Editing a nanobody against a DUF1798 domain-containing protein

The target is a DUF1798 domain-containing protein: MKNEALIQSSEKLMQYNNEANVKKRELTEYDFYKDMKPFVDMVDEELKKWKELAYKWIKEEKPKYIHVQQIDQVYDNLQTNVLQCFVNKGKGKRFFETHQAISYTLQNIVEQCK

The starting nanobody, numbered sequentially along its chain: EVQLLESGGGEVQPGGSLRLSCAASGFSISSYWMSWYRQAPGKQREWVSTITRTGYTFYAESVKGRFTISRDNAKNTLYLQMSSLRAEDTAVYYCAKTDSVAALLFGDGELYWGQGTLVTVKP

The two are predicted to dock like this:
């Protein structure tokens, strides 16, 4: 499939976004090296890969409703939420709204790649 | 050439305050996530605080409510205002720039570090 790598990477990020949402709601104490680092490393590695794939896709295929600004927003917002789910930043409303925005953009990318 | 220069450390009594500065050159601090880390003697370096490119701030639980990260983009300088200092805050404090969450939290990977500034809180 022409865009299979971008689809798979976007779906992985959707899974991580949901996992961060679950972690935000849990009362479990998290260990720095056992819990935080493995999850953070996984998300960071995939975000770097995804951003390159998405930029290339936009440059080559010029999708009608997805622009570089939305790619940058997903990148920054997921990095923020991954940190927030461990460091307990405060109210959950902004976290949840950010989670929804990430989900919508990733879903749209997957739909436009099919 | 990227450089980070921390300053403002010193000795304080418990409950005291200090303001750390990190002068950056070779890049614009507004283009990166900027962080403070610390390393106490015999311990691993630990994350303290971060300010994102868009100005959101995050703090380790151990310093929340006592430390404030800020920046002055015109002076290209990062700050850490520390108050209600405790003996366990004794450490060498480092600033760092990063564009990855892993490097941000664990101080490895694509970080650039300063040489650090020592904060000593007397028992």
């Amino acid at each position: 499939m022409k865009n299979e790598a971008l689809i798979q990477s976007s779906e992985k990020l959707m899974q991580y976004n949901n996992e961060a949402n679950v972690k935000k709601r849990e009362l479990t104490e998290y260990d720095f090296y056992k819990d935080m680092k493995p999850f953070v490393d996984m998300v960071d590695e995939e975000l770097k890969k995804w951003k390159e794939l998405a930029y290339k896709w936009i440059k080559e295929e010029k999708p009608k409703y997805i622009h570089v600004q939305q790619i940058d927003q997903v990148y920054d917002n997921l990095q923020t939420n991954v940190l927030q789910c461990f460091v307990n930043k405060g109210k959950g409303k902004r976290f949840f709204e950010t989670h929804q925005a990430i989900s919508y953009t990733l879903q749209n990318i997957v739909e436009q790649c099919k | 050439e990227v450089q980070l220069l921390e300053s403002g450390g010193g000795e304080v009594q418990p409950g005291g305050s200090l303001r750390l500065s990190c002068a950056a050159s070779g890049f614009s601090i507004s283009s990166y996530w900027m962080s403070w880390y610390r390393q106490a003697p015999g311990k691993q370096r630990e994350w303290v605080s971060t300010i994102t490119r868009t100005g959101y701030t995050f703090y380790a639980e151990s310093v929340k409510g006592r430390f404030t990260i800020s920046r002055d983009n015109a002076k290209n300088t990062l700050y850490l205002q520390m108050s209600s200092l405790r003996a366990e805050d004794t450490a060498v404090y480092y600033c760092a720039k990063t564009d990855s969450v892993a490097a941000l939290l664990f101080g490895d990977g694509e970080l650039y570090w300063g040489q650090g500034t020592l904060v000593t809180v007397k028992p």

All structures and outcomes here are computed predictions about the binding interface, not measurements.

Round 1. Q: The binder's Tyr56 touches target Arg94, its Val101 meets target Val40, Asp44 and Gln79, its Leu105 rests on target Met36, Val40 and Leu83, and its Asp108 pairs with target Lys37. How do Tyr56→Glu in CDR2 and Val101→His, Leu105→Val and Asp108→Tyr in CDR3 look for binding? A: Poor; predicted binding deteriorates, and the starting design remains the reference, the best so far. No reliable binding arrangement emerges, so contacts cannot explain the loss.

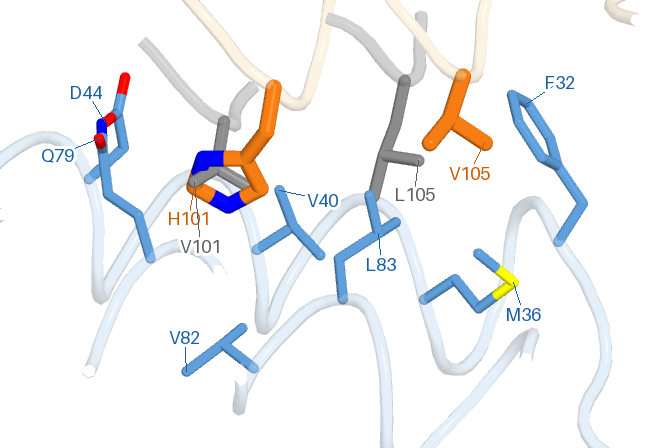
Val101→His and Leu105→Val near target Val40, Asp44 and Leu83, with old side chains gray, new ones orange and target residues blue. Throughout, dashed lines are the polar contacts of just the one model drawn; only those that persist from model to model count as bonds in the text.

Round 2. Q: In CDR2, Tyr56 hydrogen-bonds to target Arg94, and the binder's Phe58 lies against target Thr80, Leu83, Gln84 and Lys89. Do Tyr56→Thr and Phe58→Leu improve recognition of the target? A: Yes, predicted recognition improves, and both edits enter the reference. Thr56 now touches target Thr80, while Leu58 keeps target Leu83 and Gln84. Smaller side chains may let the loop settle against this helix, though neither edit can be credited alone.

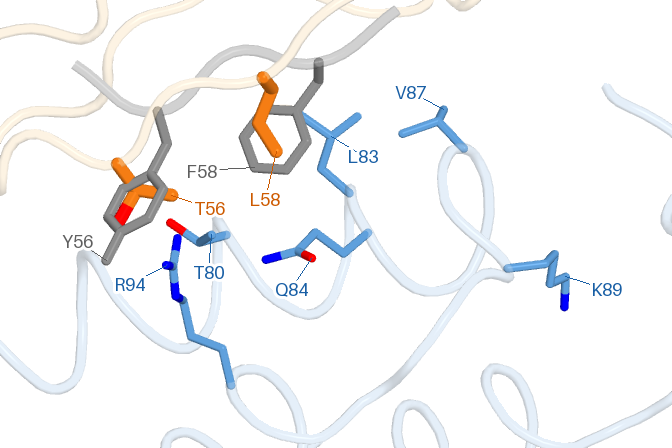
Phe58→Leu and Tyr56→Thr beside target Thr80, Leu83, Gln84 and Arg94.

Round 3. Q: Trp33 in CDR1 covers target Gln79, Thr80 and Leu83. Is binding increased, decreased or unchanged by Trp33→Leu? A: Increased, in the prediction, and the edit is kept. Leu33 touches only target Gln79, but the binder's Thr52 gains contact with target Thr80. Removing the bulky ring may give CDR2 room to approach.

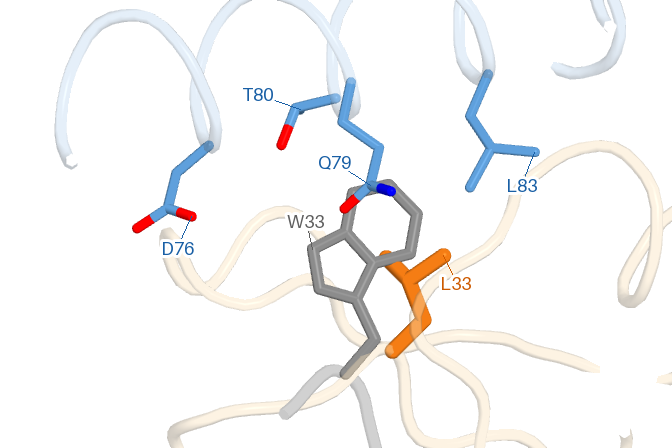
Trp33→Leu beside target Gln79, Thr80 and Leu83.

Round 4. Q: Ser100 in CDR3 hydrogen-bonds to target Asp44. How does Ser100→Thr look for binding? A: Unremarkable, with predicted binding about the same, so the reference stands. Threonine rests against that aspartate without the hydrogen bond, possibly an even trade.

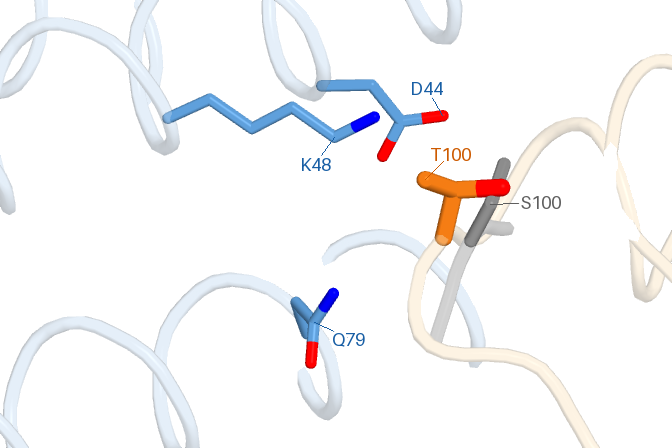
Ser100→Thr near target Asp44, Lys48 and Gln79.

Round 5. Q: Leu104 in CDR3 leans on target Leu83. Does Leu104→Val improve recognition? A: Yes, modelled recognition improves, and this becomes the reference. Valine keeps the same partner, and the binder's Val101 reaches target Val82, although its Ser100 loses the bond to target Asp44. A shorter hydrophobic side chain may seat the loop more snugly.

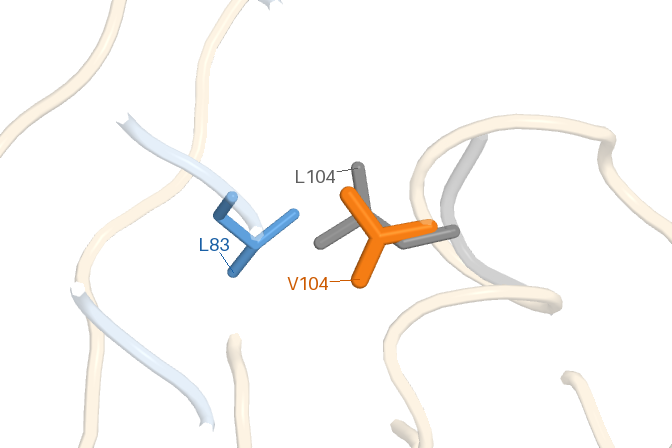
Leu104→Val beside target Leu83.

Round 6. Q: Phe106 in CDR3 sits among target Tyr33, Met36, Lys37 and Val40. Does Phe106→Trp leave binding increased, decreased or unchanged? A: Decreased, as computed, so phenylalanine stays. Tryptophan picks up target Phe32 and Phe86 but leaves Met36, and the binder's Val101 loses target Val82. The larger ring may shift the loop out of its better fit.

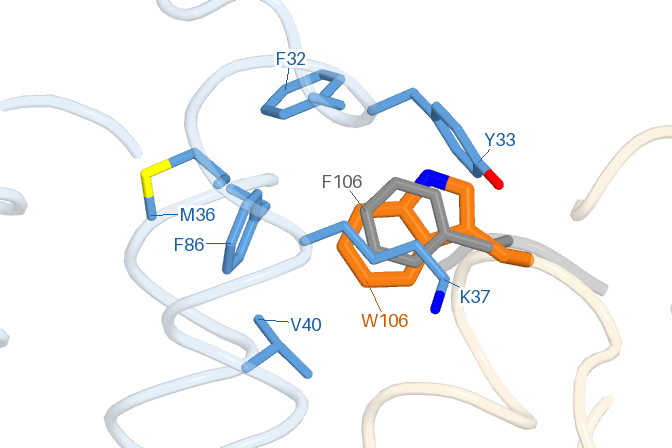
Phe106→Trp among target Phe32, Met36, Val40 and Phe86.

Round 7. Q: In CDR2, Thr54 contacts target Asp76 and Thr80, while the binder's Thr56 and Leu58 together cover target Thr80, Leu83, Gln84 and Val87. In CDR3, Ala102 bonds through its backbone to target Asp44. How do Thr54→Ser, Thr56→Trp, Leu58→Phe and Ala102→Leu look? A: Poor; expected binding weakens, and none is kept. Ser54 bonds to target Asp76 in place of Thr80, while the larger side chains add contacts, including target Arg94 and Asp41. Renewed bulk in CDR2 may be the cost, but the edits cannot be separated.

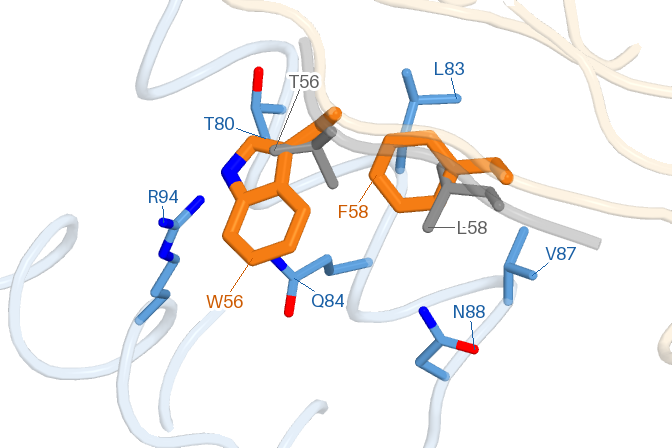
Leu58→Phe and Thr56→Trp near target Thr80, Gln84, Val87 and Arg94.

Round 8. Q: The binder's Thr54 and Leu58 line the target helix from Asp76 to Val87, its Val104 touches target Leu83, and its Phe106 meets the patch around target Met36. Do Thr54→Ser, Leu58→Phe, Val104→Ala and Phe106→Arg improve recognition? A: No, predicted recognition worsens greatly, and the reference holds. The complex is too uncertain to read contacts from. Putting arginine on a largely hydrophobic patch beside target Lys37 is one plausible cause.

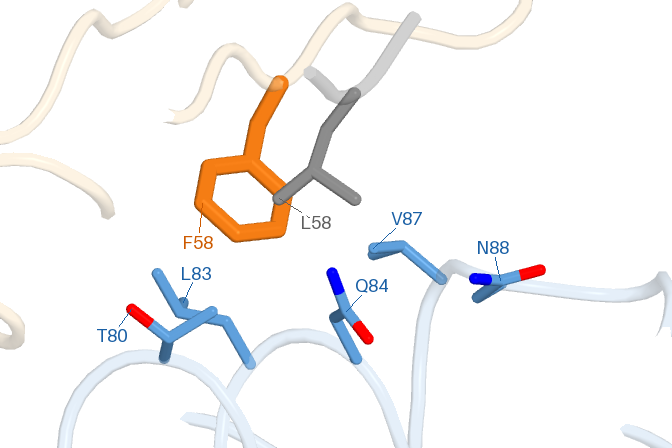
Leu58→Phe beside target Leu83, Gln84 and Val87.

Round 9. Q: Thr54 in CDR2 touches target Asp76 and hydrogen-bonds to target Thr80. Is binding increased, decreased or unchanged by Thr54→Asn? A: Increased, by prediction, and the edit joins the reference. Asn54 hydrogen-bonds to target Asn77 and Thr80, and the binder's Ser100 regains its bond to target Asp44. An amide can both donate and accept hydrogen bonds, and its reach probably suits this polar stretch.

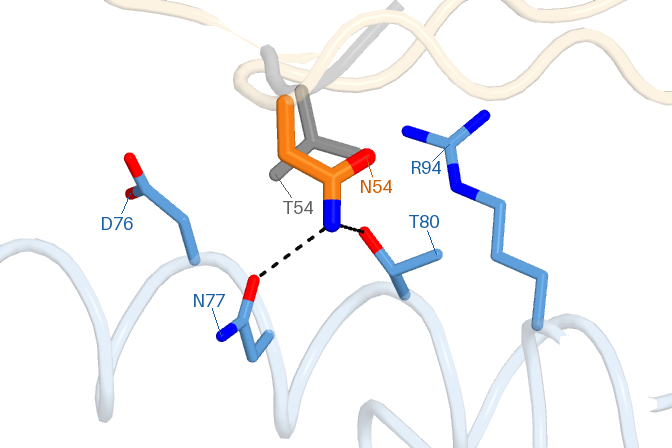
Thr54→Asn beside target Asp76, Asn77 and Thr80.

Round 10. Q: The binder's Asn54 bridges target Asn77 and Thr80. How does Asn54→Tyr look for binding? A: Poor; modelled binding deteriorates, so asparagine stays. Tyrosine lies against target Gln73 and Asp76 instead, and the binder's Thr52 also loses its bond to target Thr80. Ring contact apparently cannot replace this hydrogen-bond network.

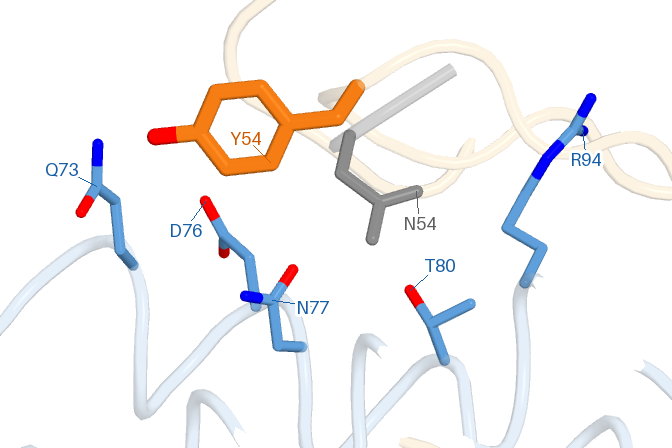
Asn54→Tyr near target Gln73, Asp76, Asn77 and Thr80.

Round 11. Q: Val101 in CDR3 nestles against target Val40, Gln79 and Leu83, with its backbone bonded to target Asp44. Does Val101→Ala improve recognition? A: No; predicted recognition is essentially unaffected, and valine stays. Alanine retains the backbone bond and the contact with target Leu83, which may be what matters most here.

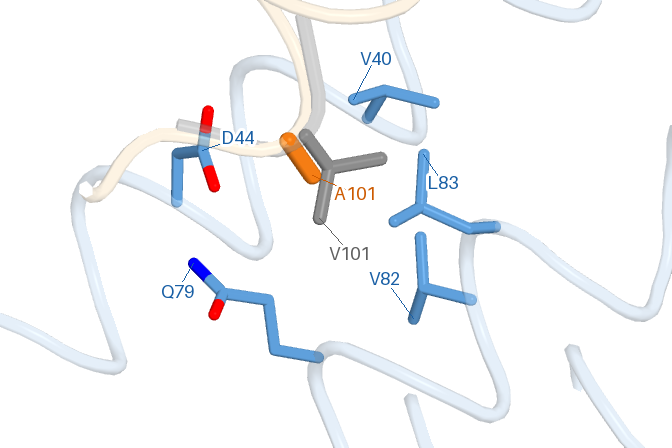
Val101→Ala among target Val40, Asp44, Gln79 and Leu83.

Round 12. Q: Asp108 in CDR3 now only grazes target Lys37. Does Asp108→Gly leave binding increased, decreased or unchanged? A: About unchanged, as computed, and the edit is not kept. Glycine makes no lasting contact with the target, and the outcome suggests the aspartate contributes little at this stage.

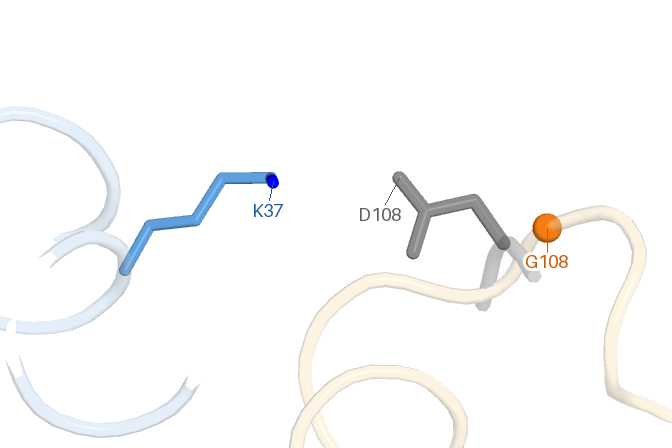
Asp108→Gly near target Lys37.

Round 13. Q: In CDR3, Ser100 bonds to target Asp44, and Phe106 touches target Phe32, Met36, Lys37 and Val40. The binder's Gly107 has no consistent partner, and its Asp108 brushes target Lys37. How do Ser100→Thr, Phe106→Tyr, Gly107→Met and Asp108→Thr look? A: Promising: predicted binding improves, and all four carry forward. Tyr106 keeps most of the ring contacts and hydrogen-bonds to the backbone of target Lys37. The binder's Thr100 rests on target Asp44, and its framework Lys64 gains a bond to target Asn88, while its Met107 and Thr108 find no stable partners. The tyrosine hydroxyl may help, but this round does not isolate it.

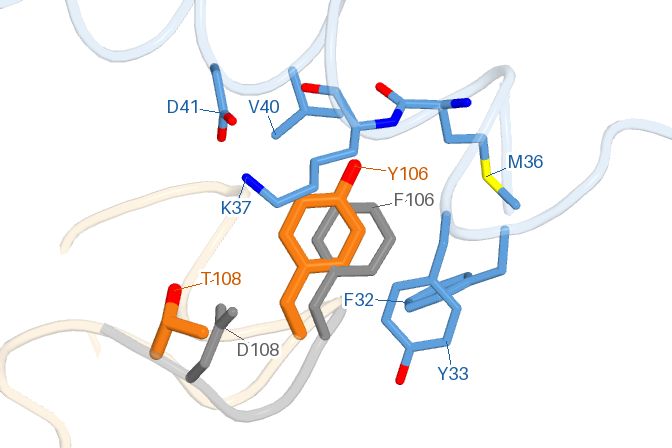
Phe106→Tyr and Asp108→Thr near target Phe32, Lys37 and Val40.

Round 14. Q: Arg53 in CDR2 forms a salt bridge with target Asp76, and the binder's Thr100 touches target Asp44. Do Arg53→Phe and Thr100→Tyr improve recognition? A: No, modelled recognition worsens sharply, and both are dropped. The binder cannot be placed with confidence. Losing the charge pair, crowding the aspartates with rings, or both could be responsible.

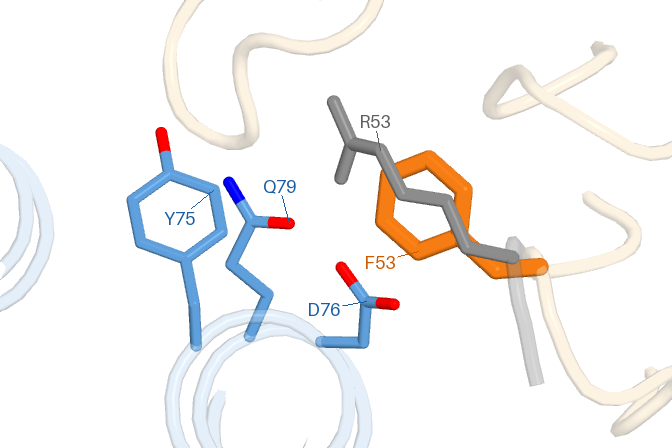
Arg53→Phe beside target Tyr75, Asp76 and Gln79.

Round 15. Q: The binder's Arg53 pairs with target Asp76, its Thr56 touches target Thr80, and its Val101 and Tyr106 cover the surface around target Val40. Is binding increased, decreased or unchanged by Arg53→Tyr, Thr56→Val, Val101→Trp and Tyr106→Asp? A: Greatly decreased, in the prediction, so the reference stands. With no trustworthy structure to inspect, the lost salt bridge, the bulky tryptophan and a charge on hydrophobic surface all remain suspects.

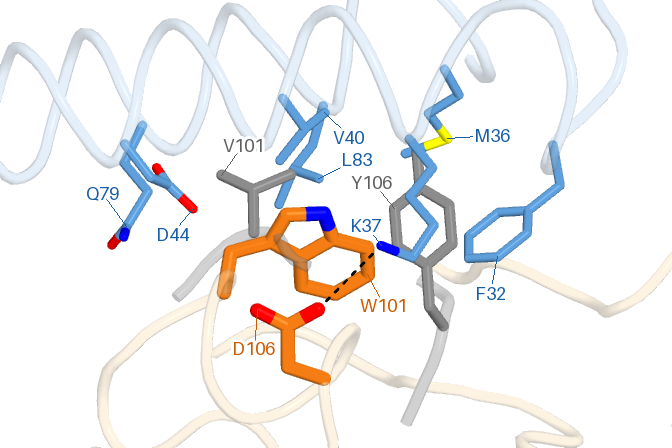
Val101→Trp and Tyr106→Asp near target Phe32, Val40, Asp44 and Leu83.

Round 16. Q: Thr100 in CDR3 rests against target Asp44. How does Thr100→Ser look for binding? A: Poor; predicted binding deteriorates, and threonine stays. Serine restores the hydrogen bond to that aspartate, but the binder's Lys64 loses target Asn88 and its Val101 loses target Val82. Since serine and threonine fare alike in round 4, the extra methyl group seems to help only alongside later edits, perhaps by steadying the loop.

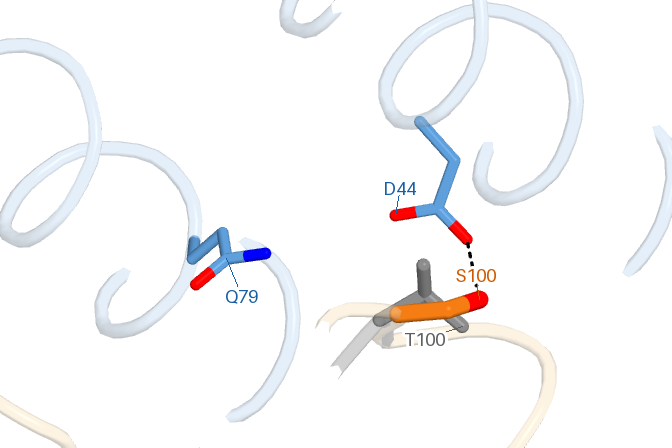
Thr100→Ser near target Asp44 and Gln79.

The best design overall comes from round 13, with a confidently modelled interface and far better predicted binding than the start. It carries Trp33→Leu, Thr54→Asn, Tyr56→Thr, Phe58→Leu, Ser100→Thr, Leu104→Val, Phe106→Tyr, Gly107→Met and Asp108→Thr.

Its sequence: EVQLLESGGGEVQPGGSLRLSCAASGFSISSYLMSWYRQAPGKQREWVSTITRNGTTLYAESVKGRFTISRDNAKNTLYLQMSSLRAEDTAVYYCAKTDTVAAVLYMTGELYWGQGTLVTVKP

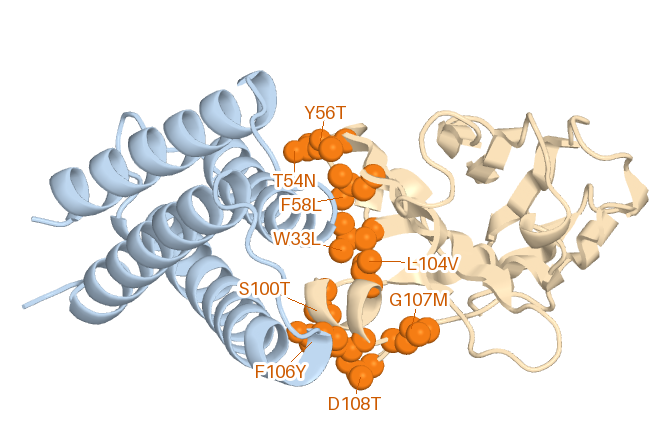
The whole final complex, with the target pale blue, the binder pale orange and side chains that differ from the start as orange spheres.

So what does this target want? Along its helix from Asp76 to Val87, the predictions favor a polar grip beside modestly sized packing residues. The binder's Arg53 pairs with target Asp76, its Thr52 and Asn54 hydrogen-bond around target Thr80, and its Leu33 and its Thr56 and Leu58 pair fare better than the original aromatics.

In CDR3, the predictions favor backbone bonds from binder positions 101 and 102 to target Asp44, with threonine at 100 in the final setting. The binder's aliphatic Val101, Val104 and Leu105 gather around target Leu83, and a single aromatic ring at binder position 106 covers target Phe32, Lys37 and Val40. An acid at binder position 108 appears dispensable.

On the binder, the predictions argue against tryptophan at 33 or 106 and tyrosine at 54. Replacing Arg53 with a ring or putting a charge at 106 also looks risky, although that evidence comes only from combined edits.